# Designing a minibinder against a Streptomyces DUF1877 domain-containing protein

Our target is a DUF1877 domain-containing protein from Streptomyces.

Target sequence: MGMSVTKWRLTEDEFIRGIDFLESRFEEAQGEEDWGEETNFSNFCEIGELWDLVSVAISGVPIPAQGVGSLVVLGGDMLGEVGEPGELITVLTRQEVAEAAHFLRDLSIDSIVSTCEQLSTLPDFVISEVRQKLEDLQYFYALAAQEGHLMVTRVYGP

Starting binder: QIEKFFELLEEVEKSDPKTAVKIVAALSEKEFKEFWEFYLVIYVMAEEKKGLDEEEREEYEEALSVFQRFLLYFILYLRKKQKKEEQ

Predicted starting complex, target first:
């Protein structure tokens, strides 16, 4: 339906293997569709199609221009130029991951979701999903920072 | 104003990715905010499935997908531009 966003917390050794390796790992994770069950895909976090609404909850706009909050959903440089391999993959350094994790740790998710006027007209199940994705991100970034990981984000869609 | 929104999406859909990014990047802040608000209205209508036949719902869902794709390219473009300016 829409564009979907997936994050992968990884080591530098994994990252330097290059774009083709990163793409193949994302394809494996997407094909499994088993993100929380009995596999070792705990290094992936699925934001899904709600990525723009999650960004609005954090920053008040779907495209935040600056600030630590702008790192969370689609922050980081593209690995490739527009129209070239890697254009739909971005990377956060370990320091940027640590900064985003710190920012998320201090968020009151219930407060920001309940006070965001742009979300107030959405169906309750959508608001609940946004809240869940924020909680997932808060946990995921904390793990990434604890392990000294980089964060790669891939976007794919129809 | 909604006509402008759909005209934008049609032009962007016809374009290659580099051209599409330039079209979206050329929006003023006011235009972008207005289009985002239309996107949210369309999103609610599609998700609640109120008063839409199947063809209308598919049209709205495609428009949402096209707009999300170019919002993504816009974000990525802004990040690259911001990093250059900081150097």
């Amino acid at each position: 339906m829409g564009m979907s966003v997936t994050k992968w917390r990884l080591t530098e050794d994994e990252f330097i293997r290059g774009i083709d390796f990163l793409e193949s790992r994302f394809e494996e994770a997407q094909g499994e569709e088993d993100w929380g069950e009995e596999t070792n895909f705990s290094n992936f976090c699925e934001i899904g199609e709600l990525w723009d609404l999650v960004s609005v909850a954090i920053s008040g706009v779907p495209i935040p221009a600056q600030g630590v909050g702008s790192l969370v959903v689609l922050g980081g440089d593209m690995l490739g130029e527009v129209g070239e391999p890697g254009e739909l993959i971005t990377v956060l350094t370990r320091q940027e991951v640590a900064e985003a994790a710190h920012f998320l740790r201090d968020l009151s998710i219930d407060s920001i979701v309940s006070t965001c006027e742009q979300l107030s007209t959405l169906p309750d199940f959508v608001i609940s999903e946004v809240r869940q994705k924020l909680e997932d991100l808060q946990y995921f970034y904390a793990l990434a920072a604890q392990e000294g990981h980089l964060m790669v984000t891939r976007v794919y869609g129809p | 104003q909604i006509e402008k929104f759909f005209e934008l999406l049609e032009e962007v859909e016809k374009s290659d990715p580099k051209t599409a990014v330039k079209i979206v990047a050329a929006l003023s802040e006011k235009e972008f905010k207005e289009f985002w608000e239309f996107y949210l209205v369309i999103y609610v209508m599609a998700e609640e499935k109120k008063g839409l036949d199947e063809e209308e719902r598919e049209e709205y869902e495609e428009a949402l997908s096209v707009f999300q794709r170019f919002l993504l390219y816009f974000i990525l473009y802004l990040r690259k531009k911001q990093k250059k300016e900081e150097q």

Every structure and outcome I describe is a computer prediction, and none has been confirmed by experiment.

## Trial 1: L72E

The L72E mutation is predicted to severely compromise affinity for the target. In the starting design, our first baseline, Leu72 sits on the binder's fourth helix, against the target's Trp51, Leu74, Leu88 and Val155. With glutamate there, no reliable binding arrangement emerges, probably because burying a charge among such nonpolar neighbors is costly. We keep leucine.

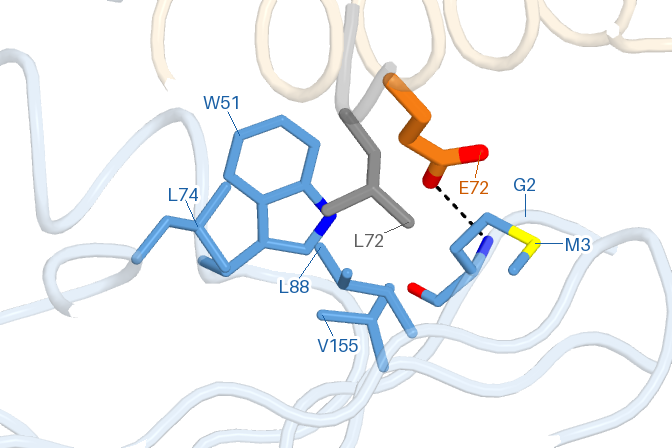
L72E beside the target's Trp51, Leu74, Leu88 and Val155, with the old side chain in gray, the new one in orange and target residues in blue. Throughout, dashed lines are the polar contacts of just the one model drawn; only those that persist from model to model count as bonds in the text.

## Trial 2: K83S

Here's my read on K83S: probably a loss in affinity. Lys83, late in the fourth helix, forms a salt bridge with the target's Asp77. Serine, short and uncharged, finds no lasting partner, and the binder's Glu48 also loses touch with the target's Pro123. Either loss could contribute. The baseline stands.

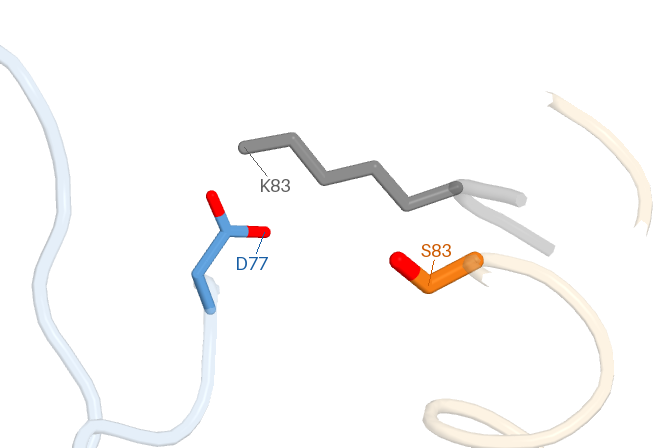
K83S with the target's Asp77.

## Trial 3: L72M

Swapped into the baseline, the L72M change does not appreciably alter predicted binding. Methionine keeps leucine's contacts with the target's Trp51, Leu74 and Val155, giving up Leu88. A flexible nonpolar side chain seems an adequate substitute here, but with nothing gained, we stay with leucine.

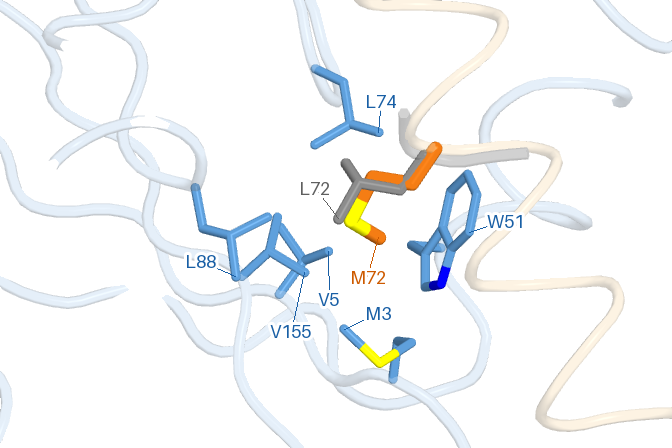
L72M among the target's Trp51, Leu74, Leu88 and Val155.

## Trial 4: L72V

The L72V mutation boosts predicted affinity for the target. Valine holds on to the target's Trp51 and Val155, lets go of Leu74 and Leu88, and picks up Met3. Perhaps a compact nonpolar group settles more comfortably here. The binder's Lys83 also loses its salt bridge to the target's Asp77, so that pairing appears dispensable in this setting. Val72 enters the baseline.

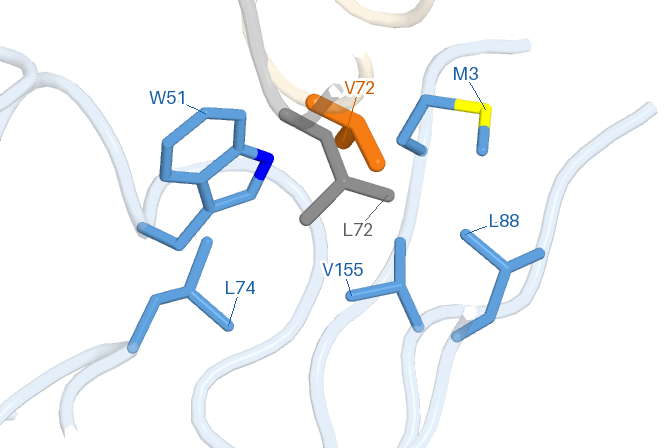
L72V with the target's Met3, Trp51, Leu74, Leu88 and Val155.

## Trial 5: R79K

Here's my read on R79K: probably a gain in affinity. Arg79, on the fourth helix, hydrogen-bonds to the backbone of the target's Leu74 and rests against Gly75. Lysine keeps that bond, adds another to the Gly76 backbone, and trades Gly75 for Met78 and Thr90. Its slimmer tip may suit this loop better.

Elsewhere, the binder's Pro17, Tyr73 and Leu76 now meet the target's Pro85, Gly86 and Glu81, respectively, while the binder's Lys18 leaves the target's Val82. The benefit may therefore be spread out. We carry Lys79 forward.

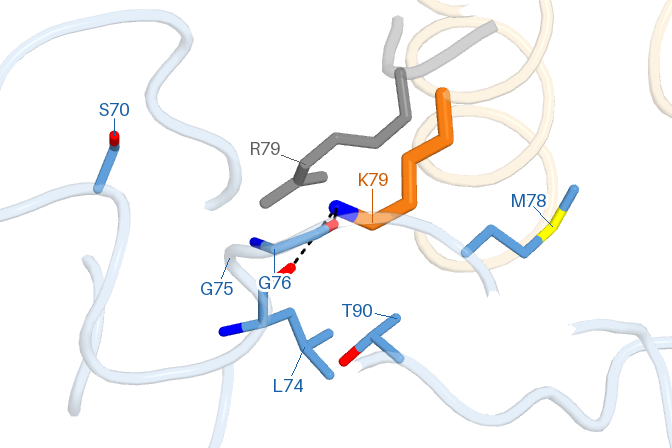
R79K alongside the target's Leu74, Gly75, Gly76, Met78 and Thr90.

## Trial 6: Y43L

Swapped into the baseline, the Y43L change leaves modelled binding about where it was. Tyr43, on the binder's third helix, lies against the target's Leu53, Leu122 and Val126, whereas leucine only grazes Leu53 and Leu122. Staying nonpolar may be enough, though new contacts could also compensate: the binder's Leu76 reaches the target's Gly86, and its Lys83 hydrogen-bonds to the target's Met78 backbone. We keep tyrosine.

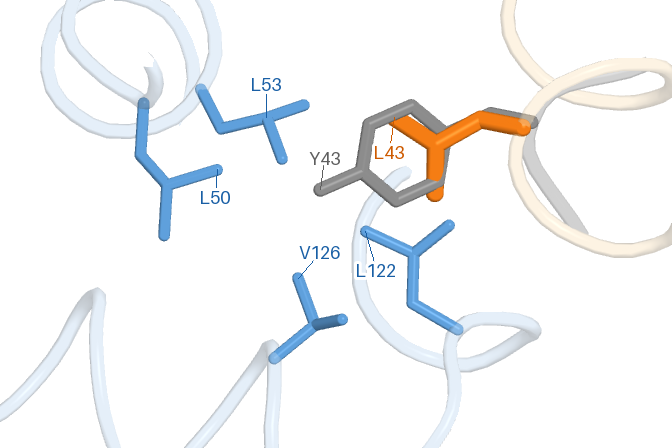
Y43L facing the target's Leu53, Leu122 and Val126.

## Trial 7: R69Y

The R69Y mutation is expected to compromise affinity for the target. At this fourth-helix position, arginine and tyrosine both lean on the target's Met3, and the binder's Val72 even gains a contact with the target's Gly86. The contacts don't explain the decline. Arginine stays.

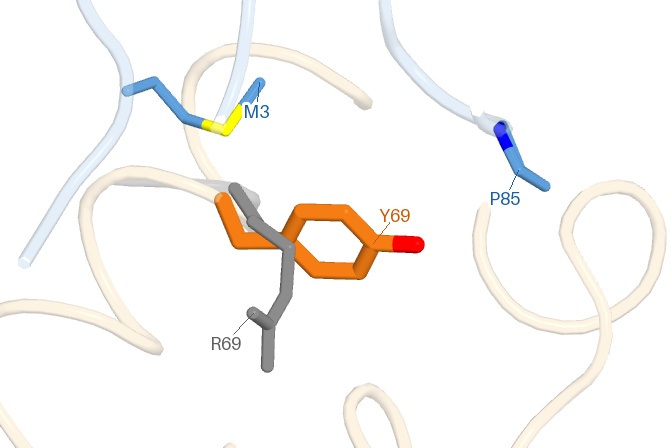
R69Y near the target's Met3 and Pro85.

## Trial 8: S65N

Here's my read on S65N: probably no real difference in affinity. Ser65, on the fourth helix, hydrogen-bonds to the backbone of the target's Met1. Asparagine keeps that bond, adds one to the Gly2 backbone, and nestles against both residues. Chain ends are often mobile, which may be why the extra contact earns so little. The baseline keeps serine.

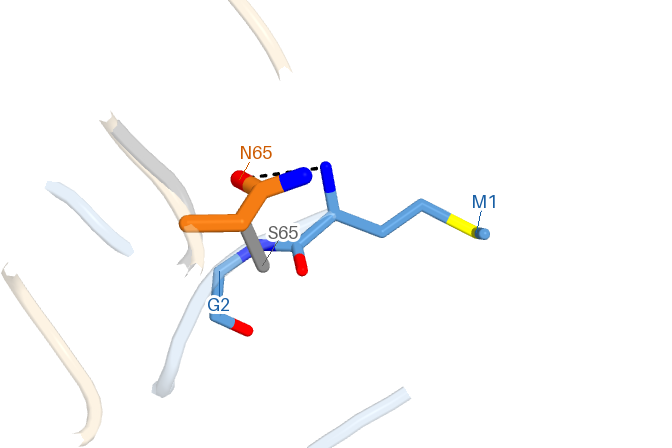
S65N beside the target's Met1 and Gly2.

## Trial 9: Y39K

Swapped into the baseline, the Y39K change sharply impairs predicted binding. Tyr39, on the third helix, both hydrogen-bonds to the target's Asp52 and lies against it. Lysine makes a salt bridge to that aspartate instead. Meanwhile the binder's Pro17, Tyr43 and Tyr73 lose the target's Pro85, Leu53 and Gly86, respectively. I infer that the ring helps seat the binder in a way that a charge pair cannot. Tyrosine stays.

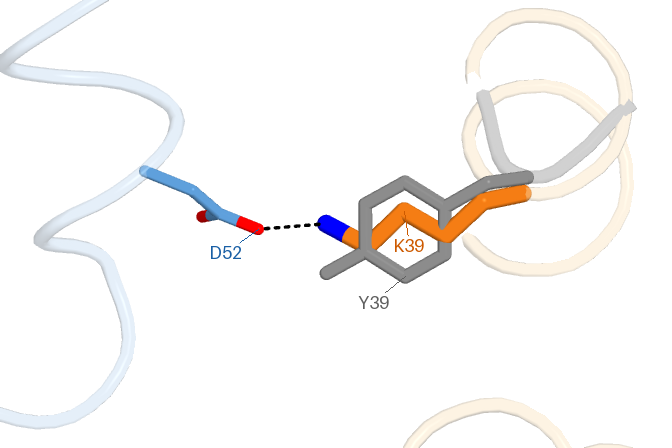
Y39K with the target's Asp52.

## Trial 10: Q68E

The Q68E mutation is predicted to compromise affinity badly. From the fourth helix, Gln68 touches the target's Met3 and hydrogen-bonds to the Met3 and Glu49 backbones and to Asp52. The glutamate variant has no dependable placement on the target. Glutamate has nearly the same shape, but it lacks the amide's hydrogen-bond donor and would bring negative charge toward acidic residues, a likely cause of the drop. We keep glutamine.

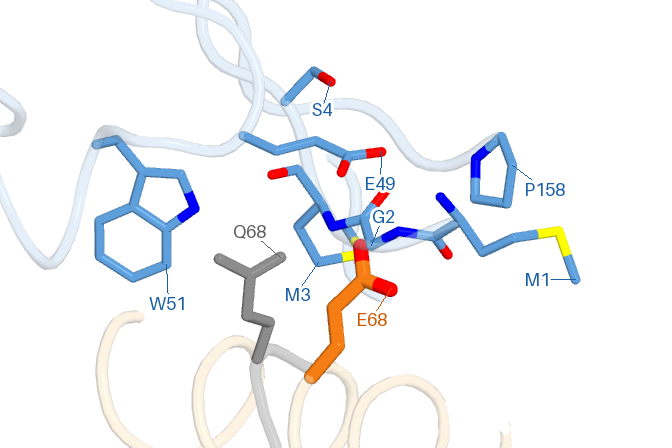
Q68E, with the variant laid onto the earlier design's pose, near the target's Met3, Glu49 and Trp51.

## Trial 11: W36M

Here's my read on W36M: probably a large loss in affinity. Trp36, on the third helix, spreads across the target's Asp52, Leu53, Val56 and Pro62 and hydrogen-bonds to Gln118. With methionine, the predicted complex becomes too uncertain to interpret. Methionine offers neither the broad ring nor its hydrogen-bond donor, and this trial can't tell us which matters more. Tryptophan remains.

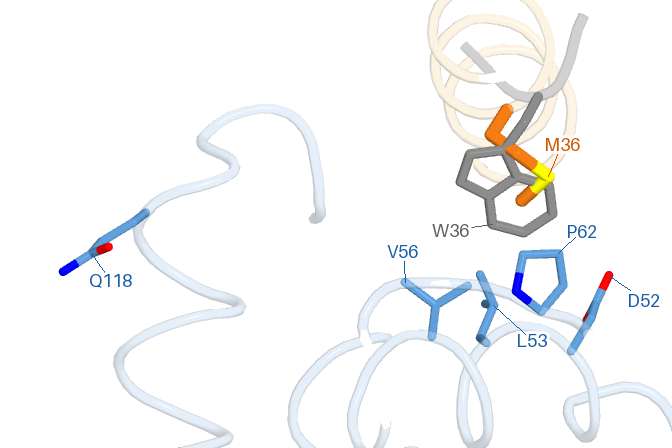
W36M amid the target's Asp52, Leu53, Val56, Pro62 and Gln118.

## Trial 12: L40G

Swapped into the baseline, the L40G change greatly impairs modelled binding. Leu40 only brushes the target's Leu53 and Gln118, yet with glycine the binder finds no convincing position. Such light contacts hardly account for that. Glycine favors flexibility, so I suspect it unsettles the third helix, which also carries the binder's Trp36 and Tyr39. We keep leucine.

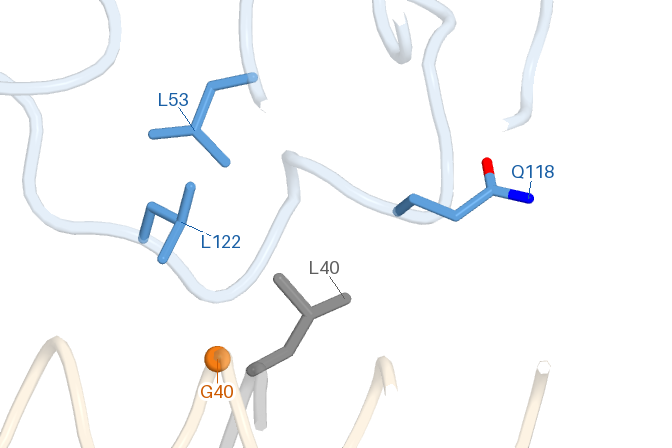
L40G near the target's Leu53, Gln118 and Leu122.

## Trial 13: V72P

The V72P mutation is expected to compromise affinity heavily. Valine touches the target's Met3, Trp51 and Val155, while proline yields no trustworthy complex. Although also compact and nonpolar, proline lacks the backbone hydrogen that a helix relies on, and it probably distorts the fourth helix. Val72 stays in the baseline.

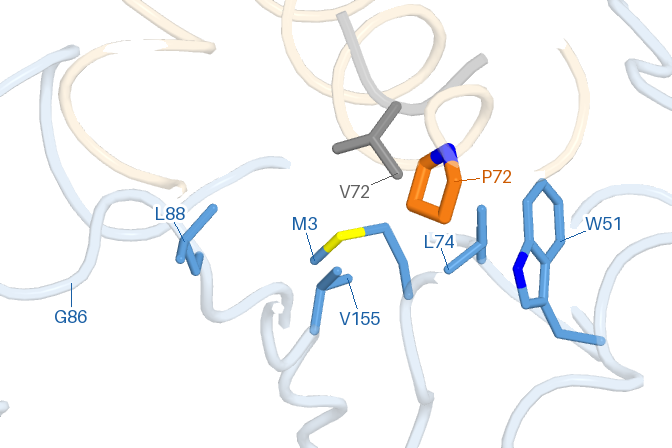
V72P with the target's Met3, Trp51 and Val155.

## Trial 14: L71V

Here's my read on L71V: probably a steep loss in affinity. Leu71, on the fourth helix, contacts the target's Trp51, Asp52 and Ile63. Valine keeps Trp51 and Ile63 but misses Asp52, which suggests it is too short here.

The binder's Pro17, Tyr73 and Leu76 also lose the target's Pro85, Gly86 and Glu81, while its Pro17, Lys18 and Val21 find contacts at the target's Val82 and Gly83. We keep leucine.

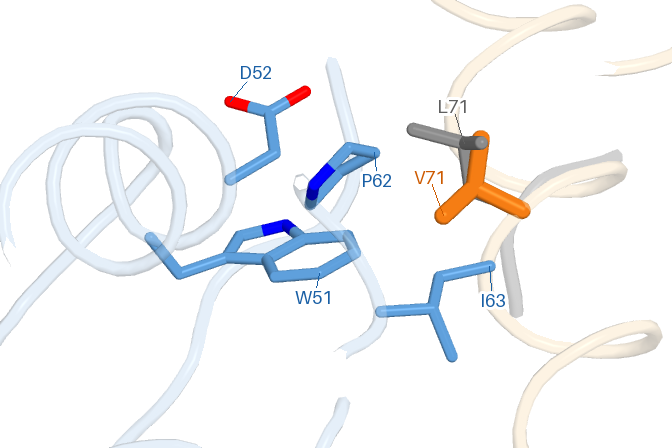
L71V beside the target's Trp51, Asp52, Pro62 and Ile63.

## Trial 15: Y43Q

Swapped into the baseline, the Y43Q change strongly impairs predicted binding. Where tyrosine covers the target's Leu53, Leu122 and Val126, glutamine merely skims Leu50 and Leu53, and some contacts shift around the target's Glu81 to Pro85. Leucine also made only light contact here and was tolerated, so the likelier problem is a polar amide facing a greasy patch. Tyr43 remains.

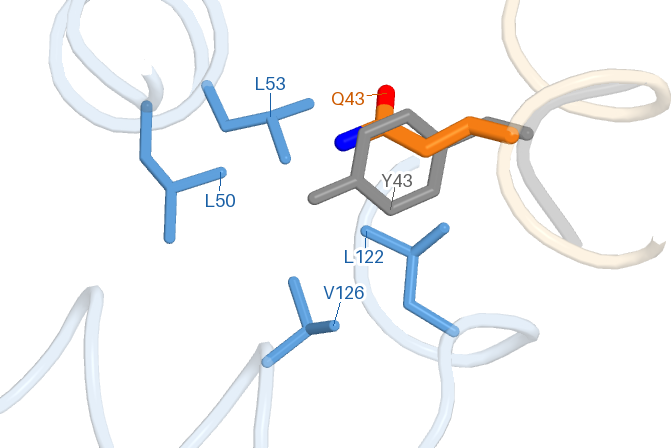
Y43Q facing the target's Leu50, Leu53, Leu122 and Val126.

## Trial 16: L71F

The L71F mutation compromises computed affinity for the target, though less than valine did. Phenylalanine keeps leucine's contacts with the target's Trp51 and Ile63 but misses Asp52. Among other shifts, the binder's Lys80 loses its salt bridge to the target's Glu81. Since smaller and larger side chains both fall behind, shape seems to matter more than bulk. The baseline is unchanged.

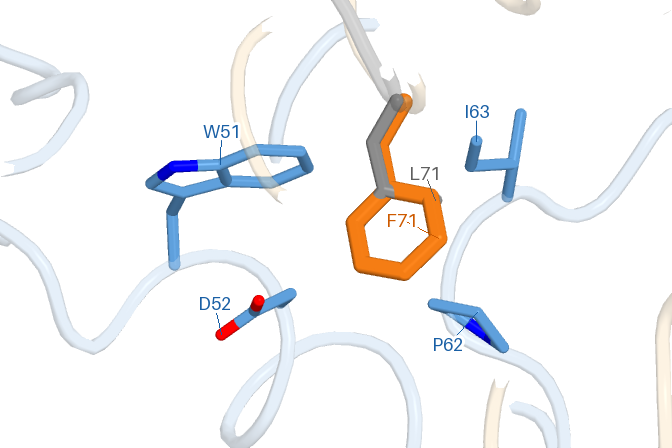
L71F with the target's Trp51, Asp52, Pro62 and Ile63.

## Trial 17: L71M

Here's my read on L71M: probably much the same affinity. Methionine keeps the target's Trp51, Asp52 and Ile63 and adds Pro62. The binder's Pro17, Tyr73 and Leu76 lose the same partners as with valine, so those losses alone are unlikely to explain valine's result. What leucine and methionine share is a nonpolar chain that reaches the target's Asp52. Lacking a gain, we keep leucine.

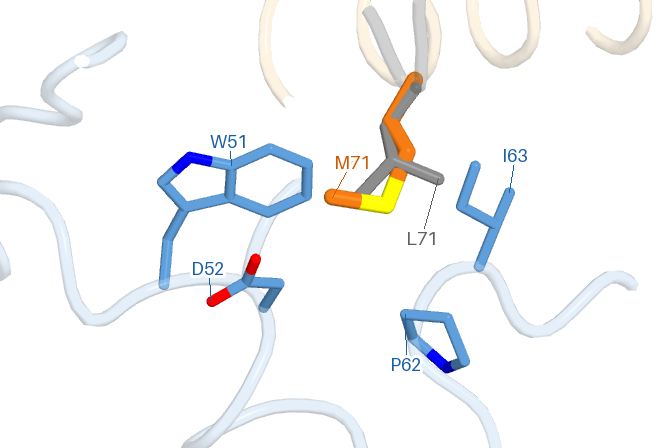
L71M among the target's Trp51, Asp52, Pro62 and Ile63.

## Trial 18: I75F

Swapped into the baseline, the I75F change boosts predicted binding. Ile75, on the fourth helix, touches the target's Trp51, Ile63 and Leu74. Phenylalanine gives up Trp51, keeps Ile63 and Leu74, and extends to Gly75, Leu88 and Thr90. The ring seems to fill space that isoleucine leaves open.

Other contacts rearrange too: the binder's Arg69 meets the target's Pro85, its Pro17 moves to the target's Val82 and Glu84, and its Lys79 loses the hydrogen bond to the target's Leu74. Phe75 joins the baseline.

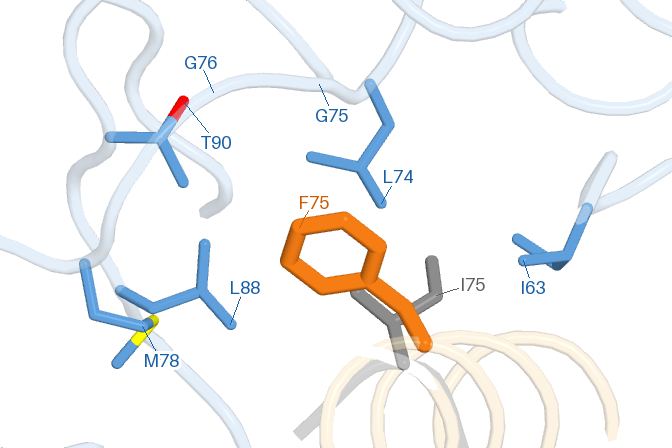
I75F beside the target's Ile63, Leu74, Gly75, Leu88 and Thr90.

## The final design

The best design overall combines L72V, R79K and I75F, all on the fourth helix. It is predicted to bind far better than the starting design, and its interface is modelled with confidence.

Final binder: QIEKFFELLEEVEKSDPKTAVKIVAALSEKEFKEFWEFYLVIYVMAEEKKGLDEEEREEYEEALSVFQRFLVYFFLYLKKKQKKEEQ

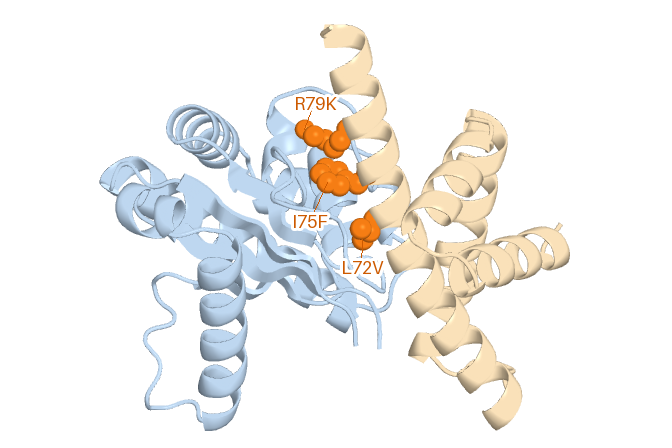
The final complex, with the target in pale blue, the binder in pale orange and the side chains that differ from the start as orange spheres.

## What this target wants from a binder

The predictions favor an interface carried mainly by the binder's third and fourth helices. On the third, they favor Trp36 over the target's Leu53, Val56 and Pro62, Tyr39 against its Asp52, and tyrosine or leucine at position 43, facing its Leu53 and Leu122. Leu40 seems to provide support.

On the fourth, they favor the neutral amide of Gln68 near the target's Glu49 and Asp52, leucine or methionine at 71, and a compact valine at 72 beside the target's Trp51. Phe75 and Lys79 suit the target loop from Leu74 to Asp77, where Lys79 ends up bonded to the Gly76 backbone and salt-bridged to Asp77. Binder position 65 accepts serine or asparagine, while Arg69 and Lys83 each fare better than the one replacement tried.

In the binder, the predictions argue against glutamate at 68 or 72, methionine at 36, lysine at 39, glutamine at 43, valine or phenylalanine at 71, and the helix breakers glycine at 40 and proline at 72. Overall, they favor well-fitted side chains on intact helices, and an extra hydrogen bond or salt bridge is no guarantee of a gain.